# Tuning a minibinder against guanylate kinase

The target is guanylate kinase from Bacillota, the enzyme that transfers a phosphate from ATP to GMP. The binder is a 64-residue miniprotein with three helices.

Target sequence: MHYNFTMIILVGASASGKTATALKLASKFNLSKAVTSTTRQKRIGECDGVDYFFISKEEFLKRKENNEFVETTIYNNNYYGCGINQVADDKIIVLDPNGLHAFLKLKNRHVVSFLILCDEKKRKERMYSRGDKEEKIVERLRNDVNDFDNKKIGKTDFVVDTSNLSIEETADKIYELYIDKIKSN

Starting binder sequence: MFKDFEEFAEEYRELFAELQAAPPGESRFGLEDHLEALLLKAQAQFGDPDEFERKFDRLKREMQ

Predicted complex (target, then binder):
């Protein structure tokens, strides 16, 4: 199935700043985040249709059987997935490597993918600052080496090293590259 | 919107615990993103950065 849309995809290792960058892109350039569907219970402070579409496990599995998701994953007995109905112009989505590959299979020439790089020391500092303990930080850094190996990620349209950039500078750079890319297509 | 810092703290503590219990690998989809989004939302809502940082530092110590 082929979709014609212009969309930003961000992928990156733990604590790379990809989430903050996605939020800055959305607010500064009037773009919309694609909204993931999940089977986990909504938390205090979350809004259905904004943070997630909160649906039952039965509904999720029915939609998955009907091929209504671009990609799905499972964590802690809860399903997560991006609905095909979220694939639209000027959307932003943050994905893991498997999700990236699922979106790339859609054969959409207006999908613009970004690998967000950030040096390990800076990512470690961010994990500390959010409260992670040393043992977990070491585990995540080791796991990220495997998950973001070139053979697993493959080729993205851009690679952005954010080690010396603020979140706003990163968002500005991504938006500029995005606009230039969709204009040349 | 959070009612107060303690409502944010309860949500953060719960989500942080889920992230710490997550196995290594890609099966933790969304948890890190959600935790970062939650923190950014609270930082924007509770506009005194010095007071927020002090309360957040206390929260982090309590989570250890």
């Amino acid at each position: 199935m082929h979709y014609n849309f212009t969309m930003i995809i961000l992928v990156g290792a733990s604590a790379s700043g990809k989430t903050a960058t996605a939020l800055k892109l959305a607010s500064k350039f009037n773009l919309s985040k694609a909204v993931t569907s999940t089977t986990r219970q909504k938390r205090i402070g979350e809004c259905d249709g904004v943070d997630y579409f909160f649906i039952s496990k039965e509904e999720f599995l029915k939609r998955k059987e009907n091929n209504e998701f671009v990609e799905t994953t499972i964590y802690n007995n809860n399903y997560y997935g991006c609905g095909i109905n979220q694939v639209a112009d000027d959307k932003i989505i943050v994905l893991d490597p498997n999700g990236l590959h699922a979106f790339l299979k859609l054969k959409n020439r207006h999908v613009v993918s970004f690998l967000i790089l950030c040096d390990e020391k800076k990512r470690k500092e961010r994990m500390y600052s959010r409260g992670d303990k040393e043992e977990k930080i070491v585990e995540r850094l080791r796991n990220d080496v495997n998950d973001f190996d070139n053979k697993k990620i493959g080729k993205t349209d851009f690679v952005v090293d954010t080690s010396n950039l603020s979140i706003e500078e990163t968002a500005d750079k991504i938006y500029e590259l995005y606009i230039d890319k969709i204009k040349s297509n | 919107m959070f009612k107060d810092f303690e409502e944010f703290a309860e949500e953060y503590r719960e989500l942080f615990a889920e992230l710490q219990a997550a196995p290594p690998g890609e099966s933790r989809f969304g948890l890190e993103d959600h935790l970062e989004a939650l923190l950014l939302k609270a930082q924007a809502q509770f506009g005194d950065p010095d007071e927020f940082e002090r309360k957040f530092d206390r929260l982090k110590r309590e989570m250890q």

The site on the target is broad and rich in charge. It includes the loop and helix from Gly12 to Leu23, a loop bearing Arg43, Glu46 and Tyr52, strands presenting Thr73, Tyr75 and Tyr80, and a stretch carrying Arg130, Asp132 and Arg140. The starting binder meets it mainly through helices 1 and 2.

All structures and outcomes here come from comparing computed predictions, not from measurement. Each design is made from, and judged against, the best one so far, called the current lead.

## Design 1: P24S + E36S

P24S + E36S is predicted to weaken binding. In a binder loop, Pro24 rests against target Glu139, and serine replaces that packing with a hydrogen bond. On helix 2, Ser36 touches target Thr19 just as Glu36 does. Losing proline's rigidity or glutamate's charge could be the cost, but the two cannot be separated. The starting design remains the current lead.

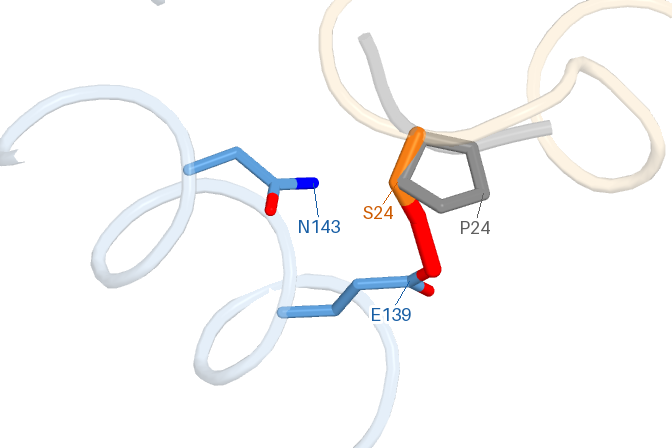
P24S beside target Glu139 and Asn143, with the old side chain in gray, the new one in orange and target residues in blue. Throughout, dashed lines are the polar contacts of just the one model drawn; some don't hold up in repeat predictions, and the text doesn't count them.

## Design 2: F29K

F29K is predicted to be strongly deleterious and is discarded. Phe29, on binder helix 2, lies against target Asp96, whereas the lysine variant cannot be placed reliably on the target. A nearby acid might seem to invite a positive charge, but the result suggests that this spot needs the ring's broad, uncharged surface.

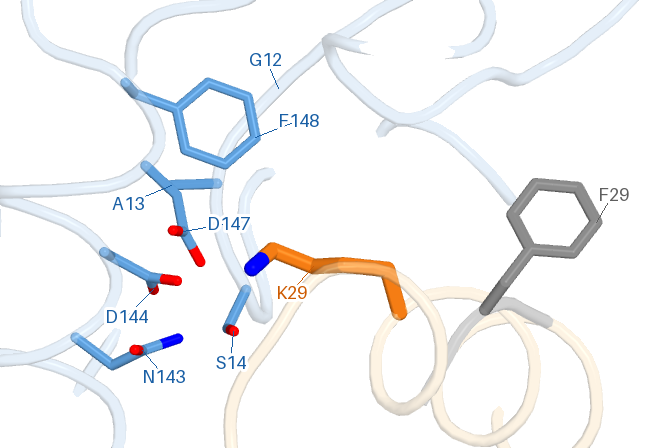
F29K laid onto the earlier design's pose, near target Ser14, Asp144, Asp147 and Phe148.

## Design 3: F29Y + Q64M

Predicted affinity is about the same with F29Y + Q64M. Binder Tyr29 keeps the contact with target Asp96, meets Phe148 and hydrogen-bonds to Asp144 and Asp147. At the binder's C-terminus, Met64 packs and forms a backbone hydrogen bond with target Lys133, which Gln64 only grazes. New hydrogen bonds replace bonds to water, which may be why they bring no net gain. Neither change is kept.

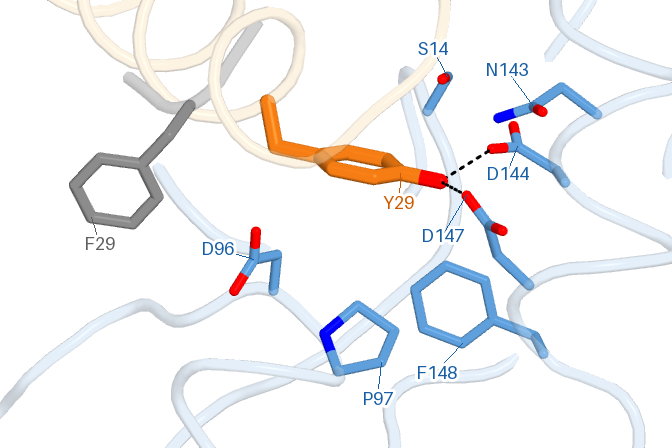
F29Y among target Asp96, Asp144, Asp147 and Phe148.

## Design 4: A37L

A37L is predicted to be neutral. Ala37 on binder helix 2 scarcely reaches target Thr19 and Leu23, while the longer leucine settles against Leu23. Elsewhere, binder Glu18 loses its backbone hydrogen bond to target Tyr75, and binder Glu11 no longer sits near the like charge of target Glu46. These shifts may cancel, and alanine stays.

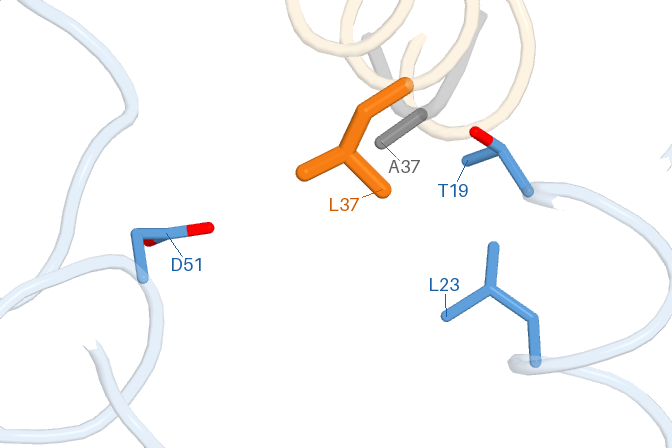
A37L with target Thr19, Leu23 and Asp51.

## Design 5: L19F

L19F is predicted to strengthen binding. On binder helix 1, Leu19 contacts target Arg140, while phenylalanine lies against both Arg130 and Arg140 and adds a backbone hydrogen bond to the latter. Aromatic rings pair well with arginine's flat, positive end, a plausible source of the gain.

Helix 2 also changes partners. Binder Glu32 trades bonds to target Ser14 and Arg140 for bonds to Lys18 and the Ala15 backbone, and binder Asp33 moves its salt bridge from target Lys18 to Lys33. This design becomes the current lead.

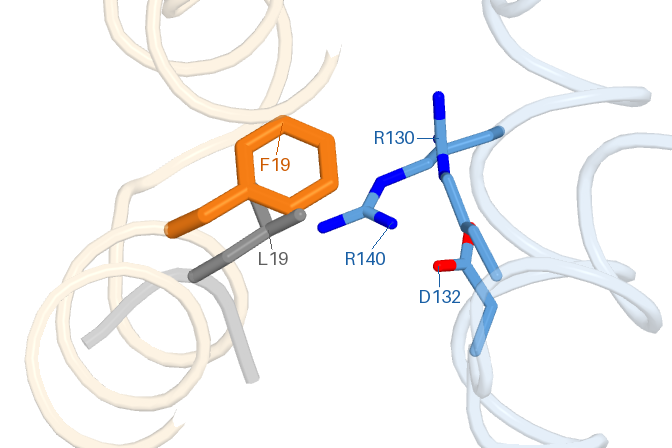
L19F beside target Arg130, Asp132 and Arg140.

## Design 6: L40R

With L40R, predicted affinity is far lower. Leu40 on binder helix 2 covers target Ala20 and Leu23. Arginine touches the same pair, probably paying a penalty for bringing charge to a nonpolar patch. Among other shifts, binder Asp33 loses its salt bridge to target Lys33, while binder Lys41 gains one to target Asp51. Leucine is retained.

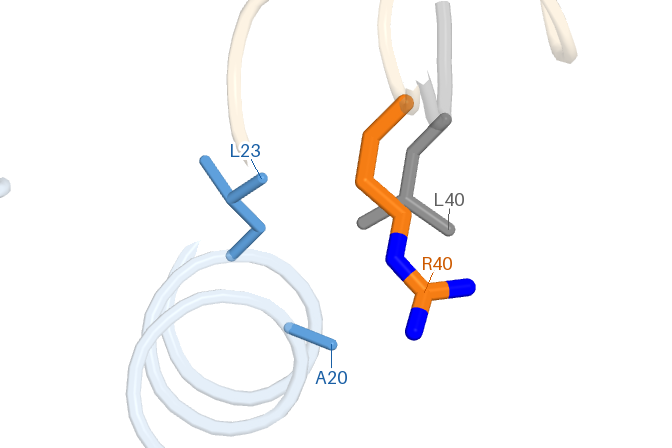
L40R facing target Ala20 and Leu23.

## Design 7: E26M

E26M is predicted to leave binding essentially unchanged. Glu26 on binder helix 2 has no stable partner in the current lead, whereas methionine reaches target Glu71, Thr72, Thr73 and Asp96. Those neighbors are all polar, so they may offer little reward to a hydrophobic side chain. The change is not carried forward.

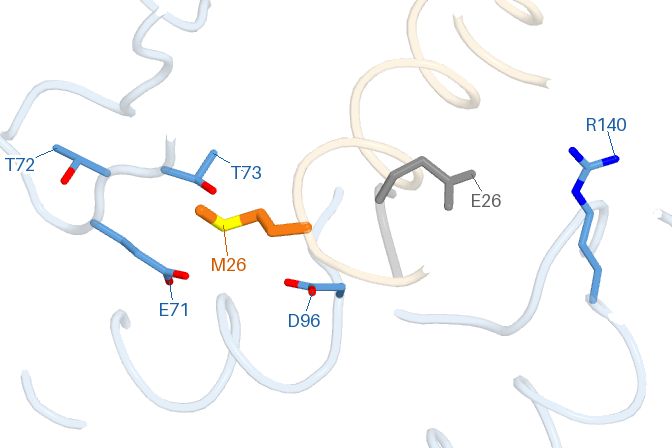
E26M near target Glu71, Thr72, Thr73 and Asp96.

## Design 8: E18D + S27I

Together, E18D + S27I is predicted to boost binding. On binder helix 1, Asp18 preserves the salt bridge to target Arg43 but gives up glutamate's contacts with Tyr75. On helix 2, Ser27 merely brushes target Asp96, while isoleucine nestles against Thr73, Tyr75 and Tyr80.

A branched hydrocarbon against tyrosine rings is an appealing explanation, although neither change is tested alone and binder Arg28 also gains a salt bridge to target Glu139. Both changes join L19F in the current lead.

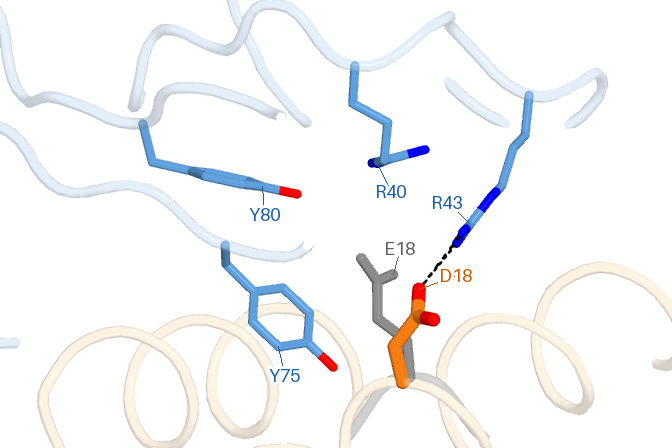
E18D with target Arg40, Arg43, Tyr75 and Tyr80.

## Design 9: F16Y

F16Y is predicted to diminish binding and is set aside. Phe16 on binder helix 1 leans on target Gly131 and Asp132. Tyrosine instead hydrogen-bonds to their backbone and to the Asp132 side chain, while binder Gln64 loses its bond to target Gly131. The extra hydroxyl may make the residue too long to sit comfortably against this loop.

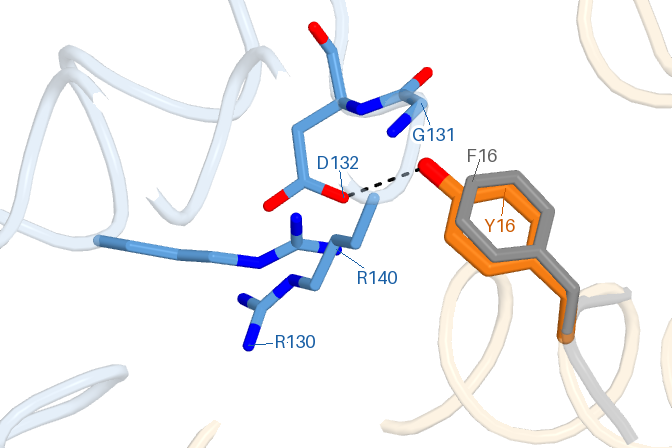
F16Y beside target Arg130, Gly131 and Asp132.

## Design 10: F2M + F56M

The pair F2M + F56M is predicted to be neutral. Near the binder's N-terminus, neither Phe2 nor Met2 holds a consistent target contact here. On helix 3, Phe56 touches target Arg130 and methionine does not, suggesting that this contact contributes little. The current lead is unchanged.

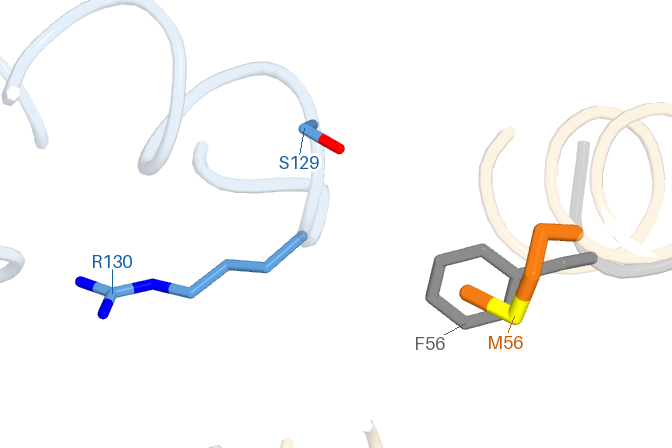
F56M near target Ser129 and Arg130.

## Design 11: H34M

Predicted affinity is lower for H34M. His34 on binder helix 2 sits against target Glu46 and Tyr52, and methionine keeps only Tyr52. A polar ring probably suits this mix of acidic and aromatic neighbors better than a flexible nonpolar chain does. Histidine stays.

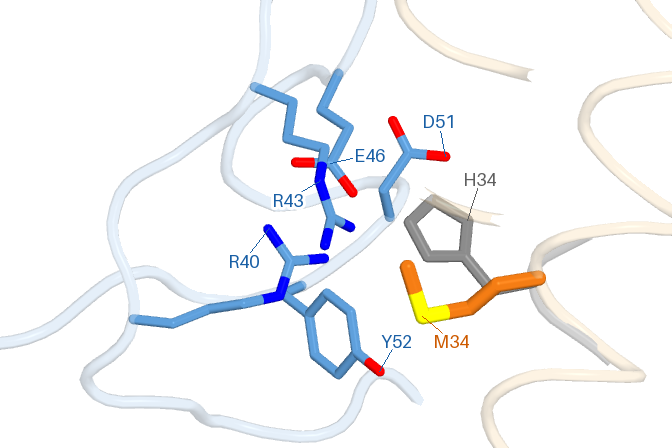
H34M among target Arg40, Glu46, Asp51 and Tyr52.

## Design 12: E36Q + K60Y

E36Q + K60Y is predicted to weaken binding severely. In the current lead, Glu36 on helix 2 touches target Thr19 and forms a salt bridge with Arg130. Binder Lys60, on helix 3, runs along target Arg130 and Gly131 and hydrogen-bonds to the Ser129 backbone. The variant has no dependable bound arrangement, so the lost charge pair, the bulky ring or both could be responsible. Both changes are dropped.

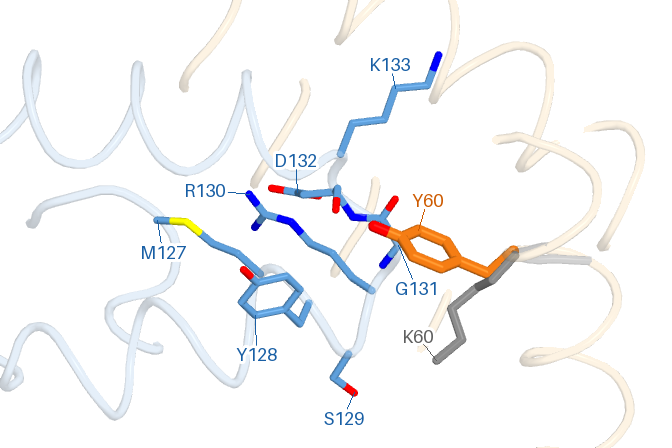
K60Y laid onto the earlier design's pose, near target Ser129, Arg130 and Gly131.

## Design 13: E7Q + E32K

E7Q + E32K is predicted to be highly deleterious and is rejected. Glu7 on binder helix 1 has no lasting contact in the current lead. Glu32 on helix 2, however, forms salt bridges with target Lys18 and Arg130, hydrogen-bonds to the Ala15 backbone and touches Ser14. The variant's placement is uncertain, but putting lysine between two positive residues is the likelier cause.

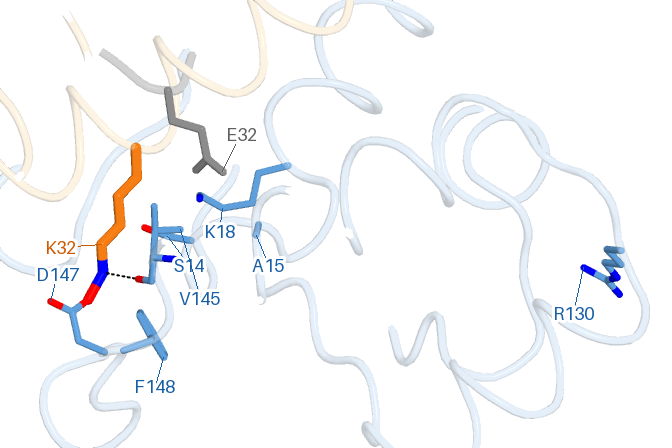
E32K with target Ser14, Ala15, Lys18 and Arg130.

## Design 14: E32W + L35E

For E32W + L35E, predicted affinity is much lower, and no convincing complex emerges. Both changes lie on binder helix 2. Tryptophan removes the carboxylate that links target Lys18 and Arg130. Binder Leu35 only skims target Arg130, but a charge there might disturb the binder's own packing. The blame cannot be divided, and neither change is kept.

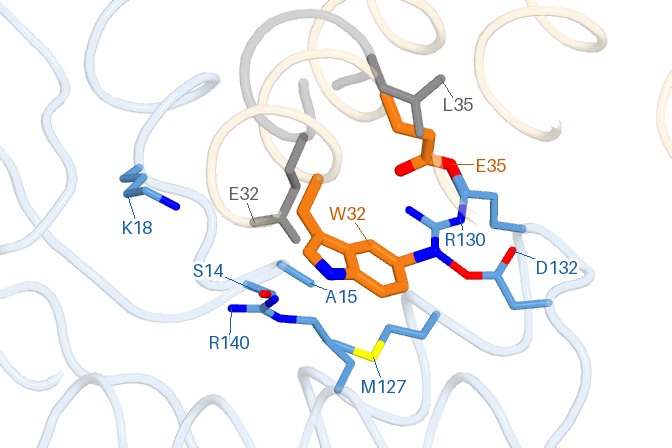
E32W + L35E near target Ser14, Lys18, Arg130 and Arg140.

## Design 15: E32D

E32D is predicted to diminish binding sharply. Binder Asp32 still pairs with target Arg130 but lacks glutamate's contacts with Ser14, Ala15 and Lys18. Binder Phe19 and Glu36 also lose their packing and salt bridge, respectively, with target Arg130. Because this lone change preserves charge and removes just one methylene group, it suggests that reach matters here. Glutamate is retained.

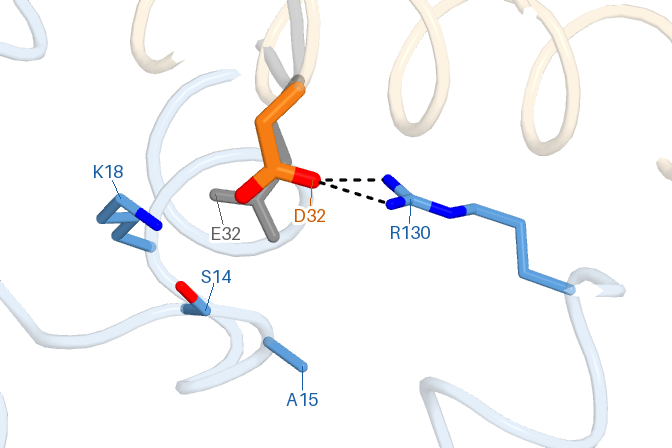
E32D among target Ser14, Ala15, Lys18 and Arg130.

## Design 16: A21M

A21M makes no appreciable difference to predicted affinity. Alanine and methionine at this position on binder helix 1 both make only glancing contact with target Tyr75. The added length finds no new partner, and the change is not adopted.

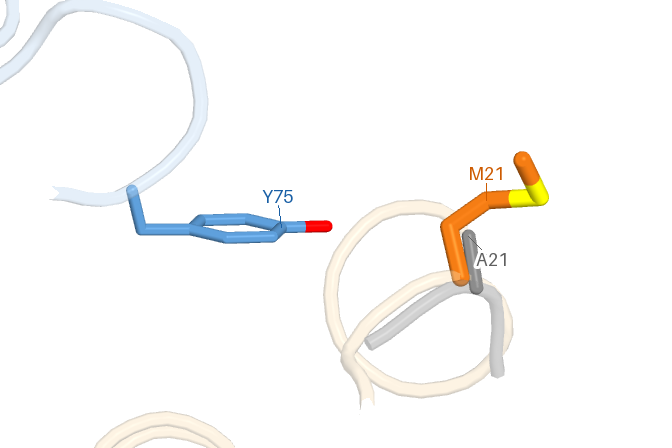
A21M beside target Tyr75.

## Design 17: F16H

F16H is predicted to be beneficial. On binder helix 1, histidine replaces phenylalanine's packing against target Gly131 and Asp132 with a hydrogen bond to Asp132. Tyrosine also bonds to that aspartate yet lowers predicted affinity, so hydrogen bonding alone is not the explanation. The smaller ring may supply a polar partner without crowding the loop. This design becomes the current lead.

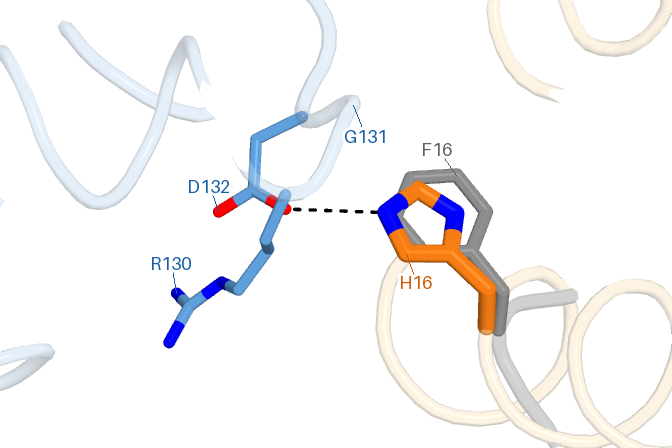
F16H beside target Arg130, Gly131 and Asp132.

## The combined changes: F16H + E18D + L19F + S27I

The best design overall carries F16H + E18D + L19F + S27I. Its predicted affinity is far higher than that of the starting binder, and its interface is modelled with confidence.

Final binder sequence: MFKDFEEFAEEYRELHADFQAAPPGEIRFGLEDHLEALLLKAQAQFGDPDEFERKFDRLKREMQ

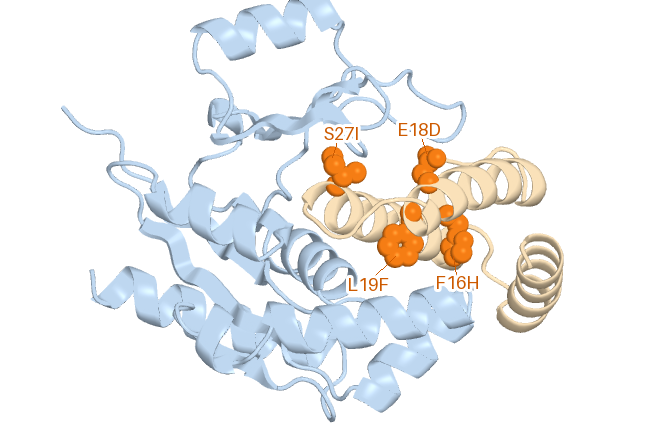
The whole final complex, with the target in pale blue, the binder in pale orange and the side chains that differ from the start as orange spheres.

## What this target wants from a binder

The predictions favor a binder that surrounds target Arg130. On helix 2, they call for Glu32, long enough to link that arginine to target Lys18. Binder Glu36 and Lys60 also contact the arginine and are worth preserving, although they are tested only in paired changes. On helix 1, the predictions favor aromatic Phe19 against target Arg130 and Arg140, and compact, polar His16 facing target Asp132.

Around this center, they favor an aromatic ring at binder position 29, histidine at 34 beside target Glu46 and Tyr52, and nonpolar Leu40 near target Ala20. Binder Ile27 against the target's tyrosines and binder Asp18 opposite target Arg43 are supported as a pair.

The predictions argue against shortening binder Glu32 or removing its negative charge, placing a positive charge at 29 or 40, and using tyrosine at 16 or methionine at 34. Nonpolar replacements at binder positions 21, 26 and 37 bring no predicted gain. Added contact seems to help only when a side chain's size and chemistry match the patch it faces.